The target, PII uridylyl-transferase from Cyanophyceae: MNELYLNHPTFGLLYSLCQVDENQALFTTLYAQRLFFRVYFRPPDNSGDPAAMEELVFDPISRNEARQLIEEQMRLLRRAARQDELEQLQLIYKQTFS

The starting binder, a nanobody: EVQLVESGGGVVQPGGSLRLSCAASGFSIRSYSMYWYRQAAGIERELIASINIFGATAYVDSVKGRFTISRDNSENTMYLQMNSLRAEDTGLYYCARRDAFINGIGGGRTYWGQGTLVTVSS

Here is the predicted structure of the unmutated complex.
């Protein structure tokens, strides 16, 4: 998974740990006091209007929830035999949670 | 400074193809949702295609199946491949960066290029 960096107006620079599905990713802070977020787009209304301004939601989650999300993604990659991506995610997991 | 520079416009016959480019500077195109708009004479700009930070694309019905948005993050450039062009596609084409609102704060700003003219005529 390619690294993606986003600036949050409150929390500063965040980077992606893994994509959860086509519209969600897990992000964390770069600093020692790690915070974790599920990040996804939400339209400002439910009209389905493609011109509507997007809202990028940073939904805080616990360290344990973040760990569980990455573990689930590793299971999915293993079942799909996507070995290179799995090895990359295993390294991220080890660096983030160990 | 955020800059967007469109190129690739020109004159083409109905049924023809063009590929538009949007070269970005001052930011990484990977980190923002990016958009193509077009404007016919006397009409407001209309959104025609988008690509978000996760790579998901969307199109308005009038171009779906004929136009393809893409980006090359290493070249910091977005593209619009336009096939099966019609007279109704004539107009000034803009790329844009539209900043999402972040948890209801920040965002909401749109940055525009200068536009590139596409003329579809027999």
């Amino acid at each position: 998974m390619n690294e993606l960096y986003l600036n949050h107006p409150t929390f500063g620079l965040l980077y992606s740990l893994c994509q959860v599905d086509e519209n969600q990713a897990l992000f964390t802070t770069l600093y020692a006091q790690r915070l974790f977020f599920r990040v996804y787009f939400r339209p400002p209304d439910n009209s389905g209007d493609p011109a509507a301004m997007e809202e990028l939601v940073f939904d805080p989650i616990s360290r344990n929830e973040a760990r569980q999300l990455i573990e689930e993604q590793m299971r999915l990659l293993r079942r799909a035999a996507r070995q290179d991506e799995l090895e990359q995610l295993q390294l991220i997991y080890k660096q983030t949670f160990s | 400074e955020v800059q967007l520079v469109e190129s690739g416009g020109g004159v083409v016959q109905p049924g023809g193809s063009l590929r538009l480019s949007c070269a970005a500077s001052g930011f990484s195109i990977r980190s923002y949702s990016m958009y193509w708009y077009r404007q016919a004479a006397g009409i407001e700009r209309e959104l025609i295609a988008s690509i978000n930070i996760f790579g998901a694309t969307a199109y308005v019905d009038s171009v779906k199946g004929r136009f393809t948005i893409s980006r090359d993050n290493s070249e910091n450039t977005m593209y619009l491949q336009m096939n099966s062009l019609r007279a109704e596609d004539t107009g000034l084409y803009y790329c844009a960066r539209r900043d999402a609102f972040i948890n209801g704060i920040g965002g909401g700003r749109t940055y525009w290029g200068q536009g590139t003219l596409v003329t579809v005529s027999s």

The site is a set of target strands and their neighbouring loops. The binder's CDR3 pairs backbone to backbone with target Glu54 and Leu56, CDR2 covers a largely hydrophobic patch around target Phe41, and CDR1 hydrogen-bonds to Glu54 and the target's N-terminal stretch. Numbering is sequential along each chain, not by an antibody scheme. All structures and binding outcomes here are computed, and none is measured.

What does R30H do in CDR1?

Predicted binding is about the same, so Arg30 stays. Arginine hydrogen-bonds to the backbone of target Asn2 and Glu3, whereas histidine only grazes target Leu4, which suggests those bonds contribute little.

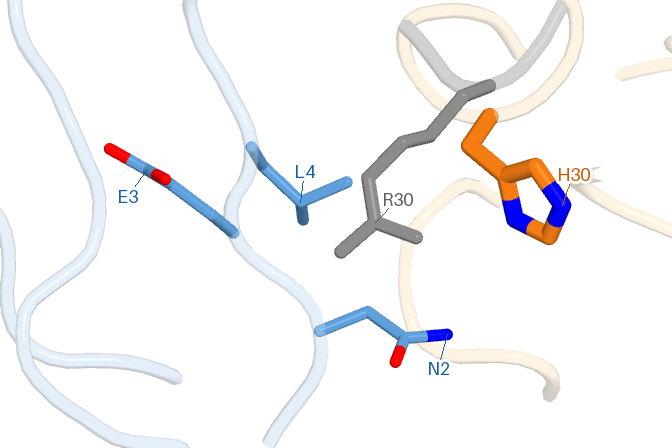
R30H beside target Asn2, Glu3 and Leu4, with the old side chain gray, the new one orange and target residues blue. In every panel, a dashed line is a polar contact in that particular model; a bond that most other predictions lack is treated as absent in the text.

How does R98L/G108F fare in CDR3?

It is a far poorer predicted binder and is dropped. Arg98 bonds to the backbone of target Ala51 and Ala52, which leucine's side chain cannot do, and Gly108 brushes target Met53. The candidate cannot be placed reliably, so either lost bonds or added bulk could be responsible.

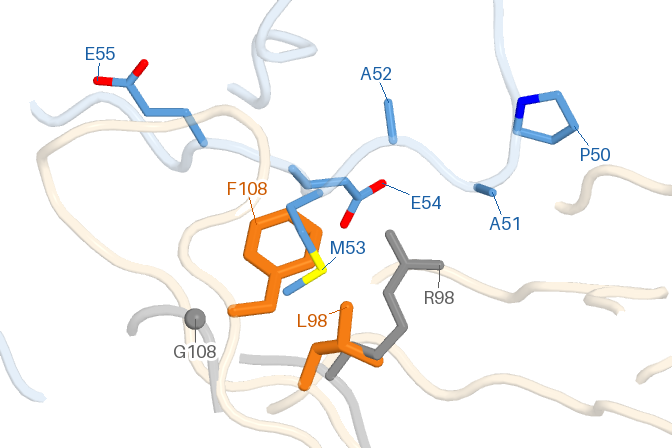
R98L/G108F laid onto the earlier design's pose, by target Pro50 to Glu55.

What about F101Y/G108M in the same loop?

The result is a much poorer predicted binder, also set aside. Phe101 rests against target Met53 and Glu55, but no dependable pose shows where tyrosine goes. The loop may need Gly108's flexibility, though neither mutation is tested alone.

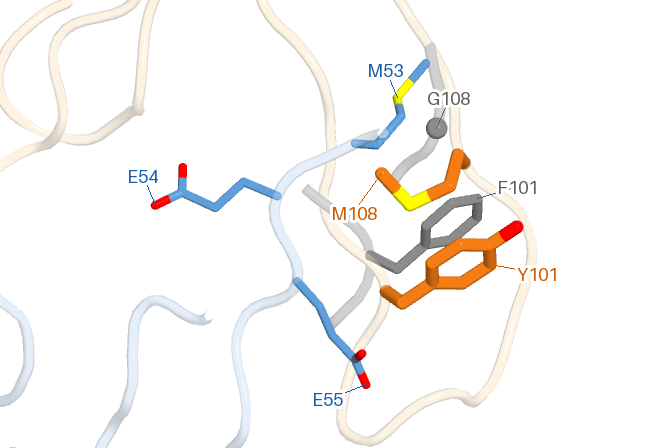
F101Y/G108M near target Met53, Glu54 and Glu55.

How does CDR3 respond to N103Y?

This mutation alone makes a far poorer predicted binder, so Asn103 stays. Asparagine pairs its backbone with target Leu56 and bonds to the backbone of target Phe58. Tyrosine leaves the pose uncertain, perhaps because its ring cannot fit that close polar arrangement.

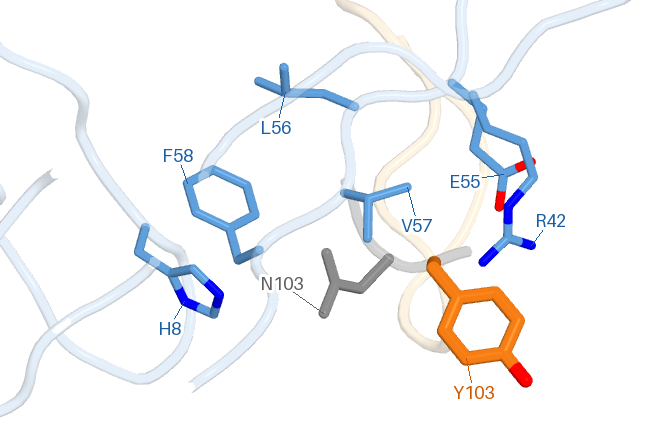
N103Y with target His8, Arg42 and Glu55 to Phe58.

What comes of N52Y/F101R, spanning CDR2 and CDR3?

This candidate is a better predicted binder and becomes the working design. Tyr52 keeps the contact with target Phe41 and extends to Pro43 and Pro44. Arg101 preserves phenylalanine's backbone pairing and its contacts with target Met53 and Glu55, and its positive charge may suit this acidic stretch. Either mutation could account for the gain.

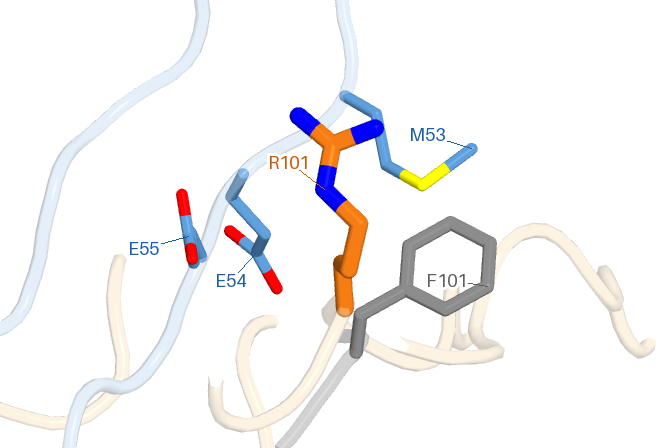
F101R beside target Met53, Glu54 and Glu55.

How does Y52V/N103Y compare?

A far poorer predicted binder, it is discarded. Tyr52's contacts around target Phe41 and Asn103's bonds to the target strand give way to an uncertain pose. The earlier N103Y result suggests that mutation is enough to explain the loss.

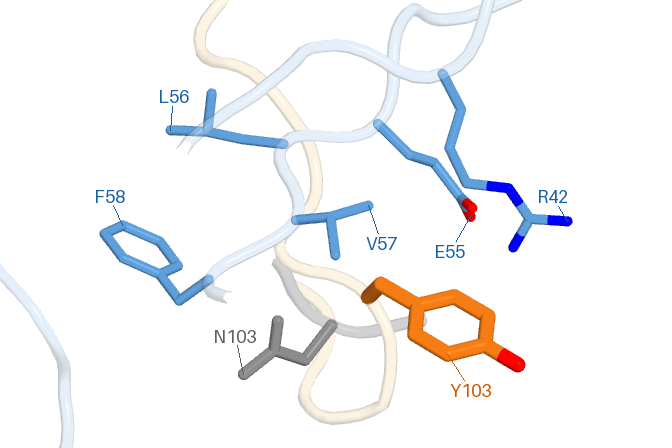
N103Y near target Arg42 and Glu55 to Phe58.

What happens with R98S/A100S in CDR3?

The pair makes a poorer predicted binder and is not kept. Ser98 loses arginine's light contact with the target loop around Ala52. Ser100, where alanine only lay against the strand, hydrogen-bonds to target Glu54, but binder Tyr35 loses its bond to that residue, so the new bond may merely replace an old one.

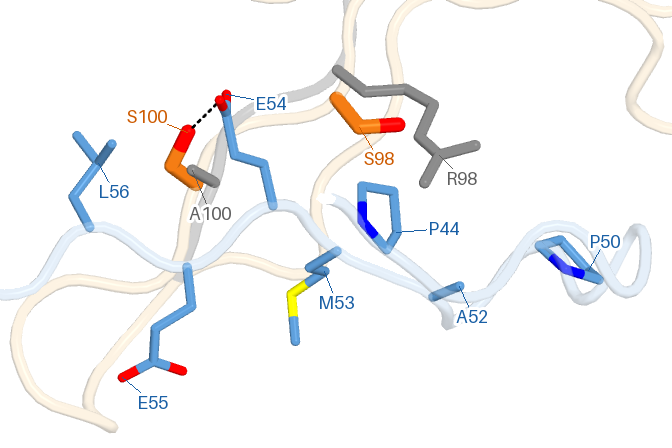
R98S/A100S with target Pro44, Pro50 and Ala52 to Leu56.

Where does I53V, in CDR2, rank?

It is level with the working design in predicted binding, and Ile53 stays. Valine, a carbon shorter, still touches target Phe41 but no longer Leu4, so a smaller hydrophobic residue seems tolerable here.

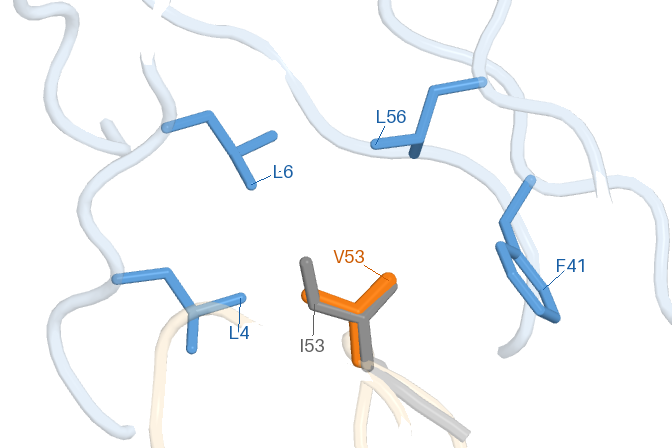
I53V among target Leu4, Leu6, Phe41 and Leu56.

What is the effect of I102F in CDR3?

It gives a better predicted binder and is carried forward. Isoleucine touches target Pro9 and Phe58, while phenylalanine also reaches Asn7, His8 and Leu56. The broad ring probably fills the space between target loop and strand more fully. Next door, binder Asn103 gains a hydrogen bond to target His8.

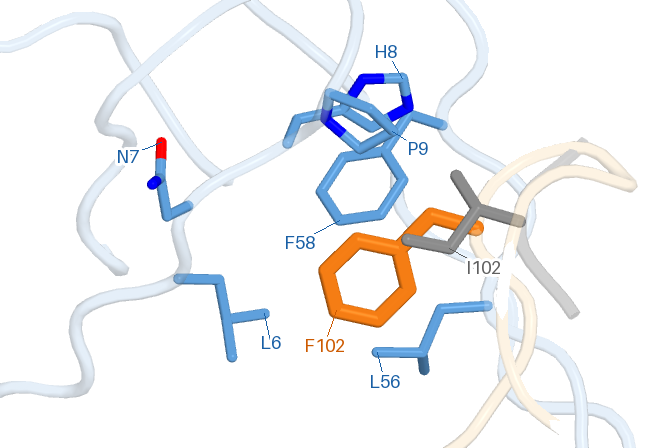
I102F with target Leu6 to Pro9, Leu56 and Phe58.

How does F54D/G107M fare, across CDR2 and CDR3?

The candidate is a much poorer predicted binder and is dropped. Phe54 sits among target residues including Ala25, Val39 and Phe41, a patch likely to disfavor a charge. The candidate takes a different pose, with Asp54 forming a salt bridge to target Arg42. Position 107 moves from beside target Met53 to Leu76, Leu77 and Ala80, outside the original site.

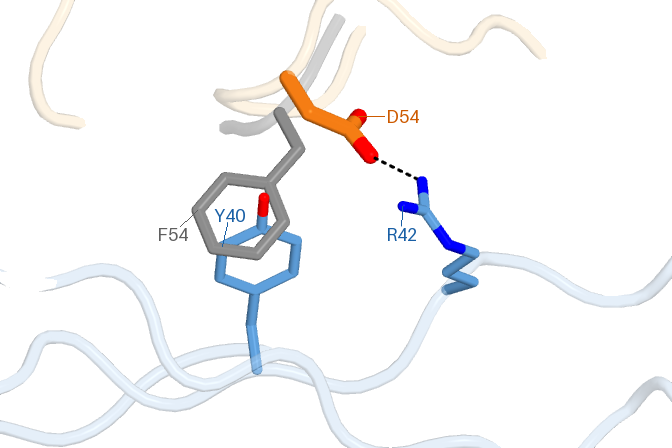
F54D near target Tyr40 and Arg42, with the old binder laid onto the new pose.

What does F102P/N103G do to CDR3?

It yields a far poorer predicted binder, with no trustworthy pose, and neither mutation is kept. Both the ring against target Pro9 and the asparagine by target Phe58 are removed. A rigid proline beside a flexible glycine may also disrupt the strand pairing.

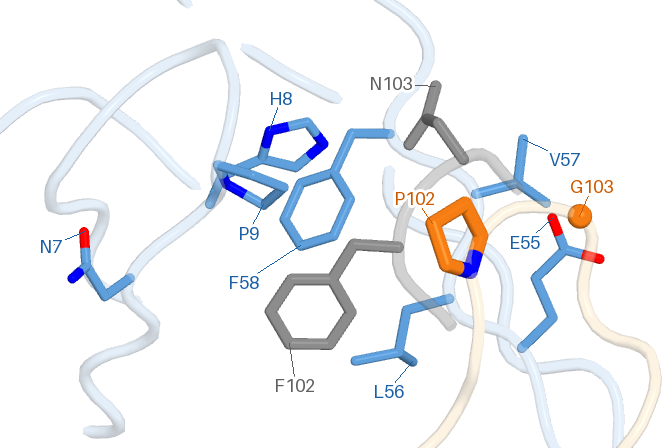
F102P/N103G laid onto the earlier design's pose, by target Asn7 to Pro9 and Glu55 to Phe58.

And S31W/R101E, in CDR1 and CDR3?

This is a far poorer predicted binder, so the working design stands. Ser31's bond to the backbone of target Tyr5 disappears, tryptophan lies against target Leu6, Phe27 and Phe41, and the pose shifts. Glu101 puts a negative charge near target Glu55. Crowding and repulsion are both plausible causes.

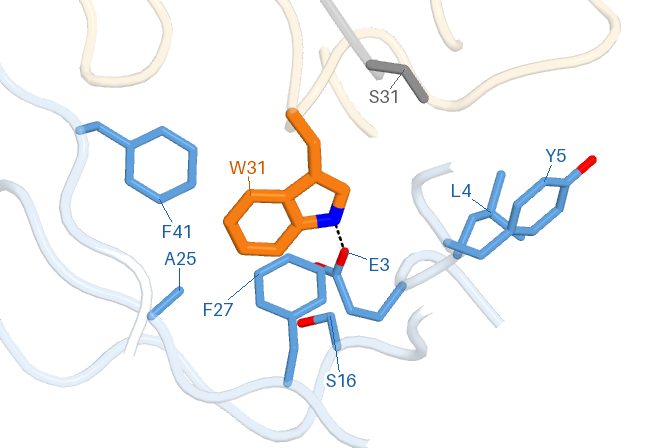
S31W with target Glu3 to Tyr5, Ser16, Ala25, Phe27 and Phe41.

What follows from F54Q in CDR2?

A poorer predicted binder results, and Phe54 stays. Of the ring's broad set of contacts, glutamine keeps only target Phe41, which suggests that this patch prefers a large nonpolar side chain.

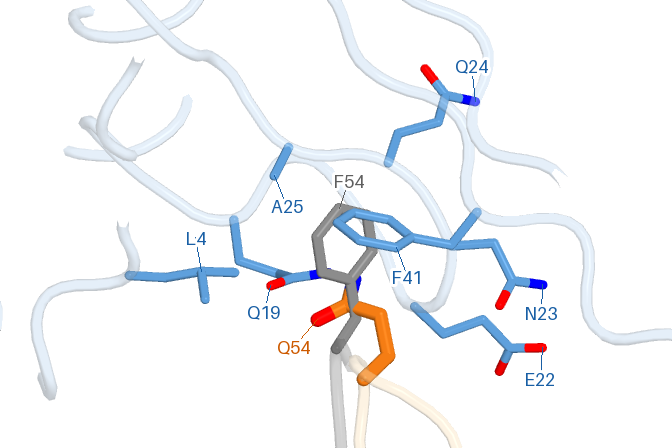
F54Q near target Leu4, Gln19, Glu22 to Ala25 and Phe41.

How does D99L in CDR3 compare?

It is a much poorer predicted binder and is rejected. Asp99 only skims target Met53, and the candidate has no reliable pose, so the contacts do not explain the loss. Aspartate might help shape the loop.

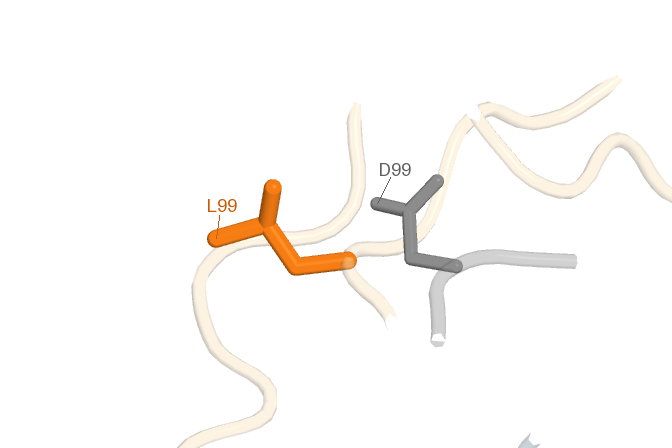
D99L, with no target residue close enough to be drawn.

What about F102I/R109P, also in CDR3?

Together they make a far poorer predicted binder and are left behind. Ile102 loses the ring's contacts with target Asn7 and Leu56. Neither residue at 109 touches the target steadily, but proline could add to the loss by constraining the backbone.

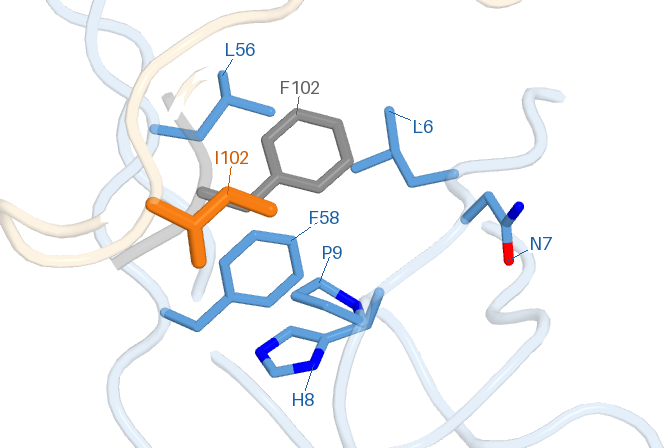
F102I with target Leu6 to Pro9, Leu56 and Phe58.

How does CDR1 respond to S31F?

The candidate is a far poorer predicted binder, so Ser31 stays. Serine bonds to the backbone of target Tyr5, while phenylalanine leaves the pose unresolved. Taken with the tryptophan candidate, this suggests there is little room for a ring.

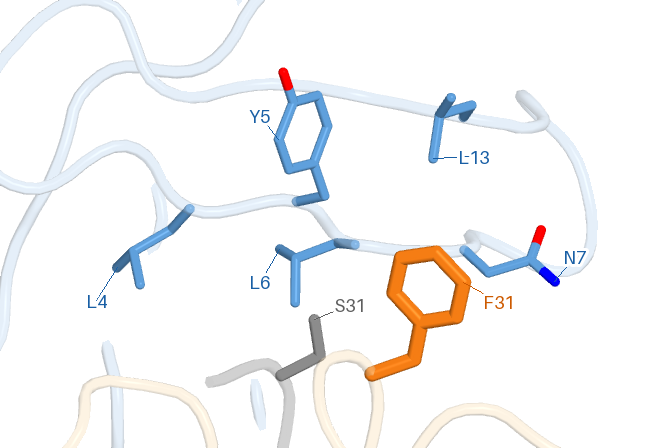
S31F beside target Leu4 to Asn7 and Leu13.

What does R30K/Y52N do in CDR1 and CDR2?

It makes a better predicted binder and becomes the working design. Lys30 bonds to the backbone of target Glu3 instead of Asn2 and still touches Leu4. Asn52 retains target Phe41 but gives up Pro43 and Pro44, while binder Ile53 gains contact with Phe41. CDR2 may settle more comfortably, but the contacts do not clearly explain the gain, and neither mutation is isolated.

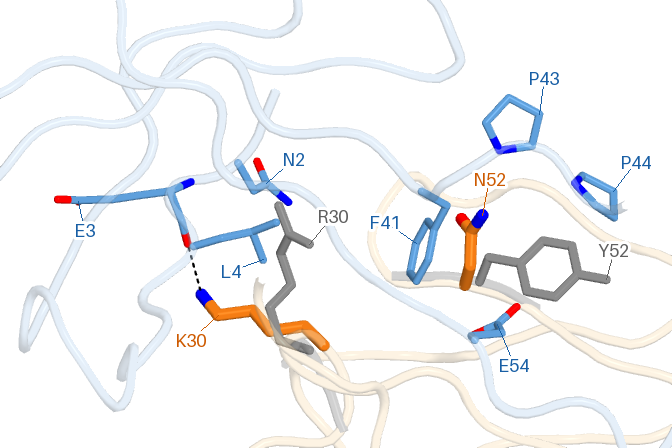
R30K/Y52N with target Asn2 to Leu4, Phe41, Pro43, Pro44 and Glu54.

Which design ranks highest overall?

The one carrying R30K/F101R/I102F, with position 52 back to asparagine, does. It is a far better predicted binder than the start, and its modelled interface is moderately confident.

Its sequence: EVQLVESGGGVVQPGGSLRLSCAASGFSIKSYSMYWYRQAAGIERELIASINIFGATAYVDSVKGRFTISRDNSENTMYLQMNSLRAEDTGLYYCARRDARFNGIGGGRTYWGQGTLVTVSS

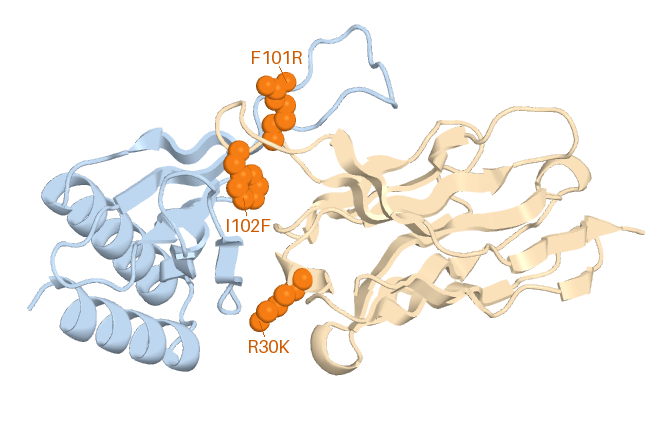
The final complex, with the target pale blue, the binder pale orange and side chains that differ from the start as orange spheres.

What does this target want from a binder?

The predictions favor a CDR3 paired with the target's Glu54 to Phe58 stretch, with an aromatic ring at binder position 102, asparagine at 103 and probably arginine at 101. They also favor a large hydrophobic residue at binder position 54, a small polar one at 31, and keeping Ser33 and Tyr35 facing target Glu54. Binder positions 30 and 53 appear more forgiving.

They disfavor rings at 31 and 103, polar residues at 54 and leucine in place of Asp99. An acid at 101, prolines in CDR3, bulk at 107 or 108 and loss of Arg98 also look risky, although each is seen only alongside another mutation.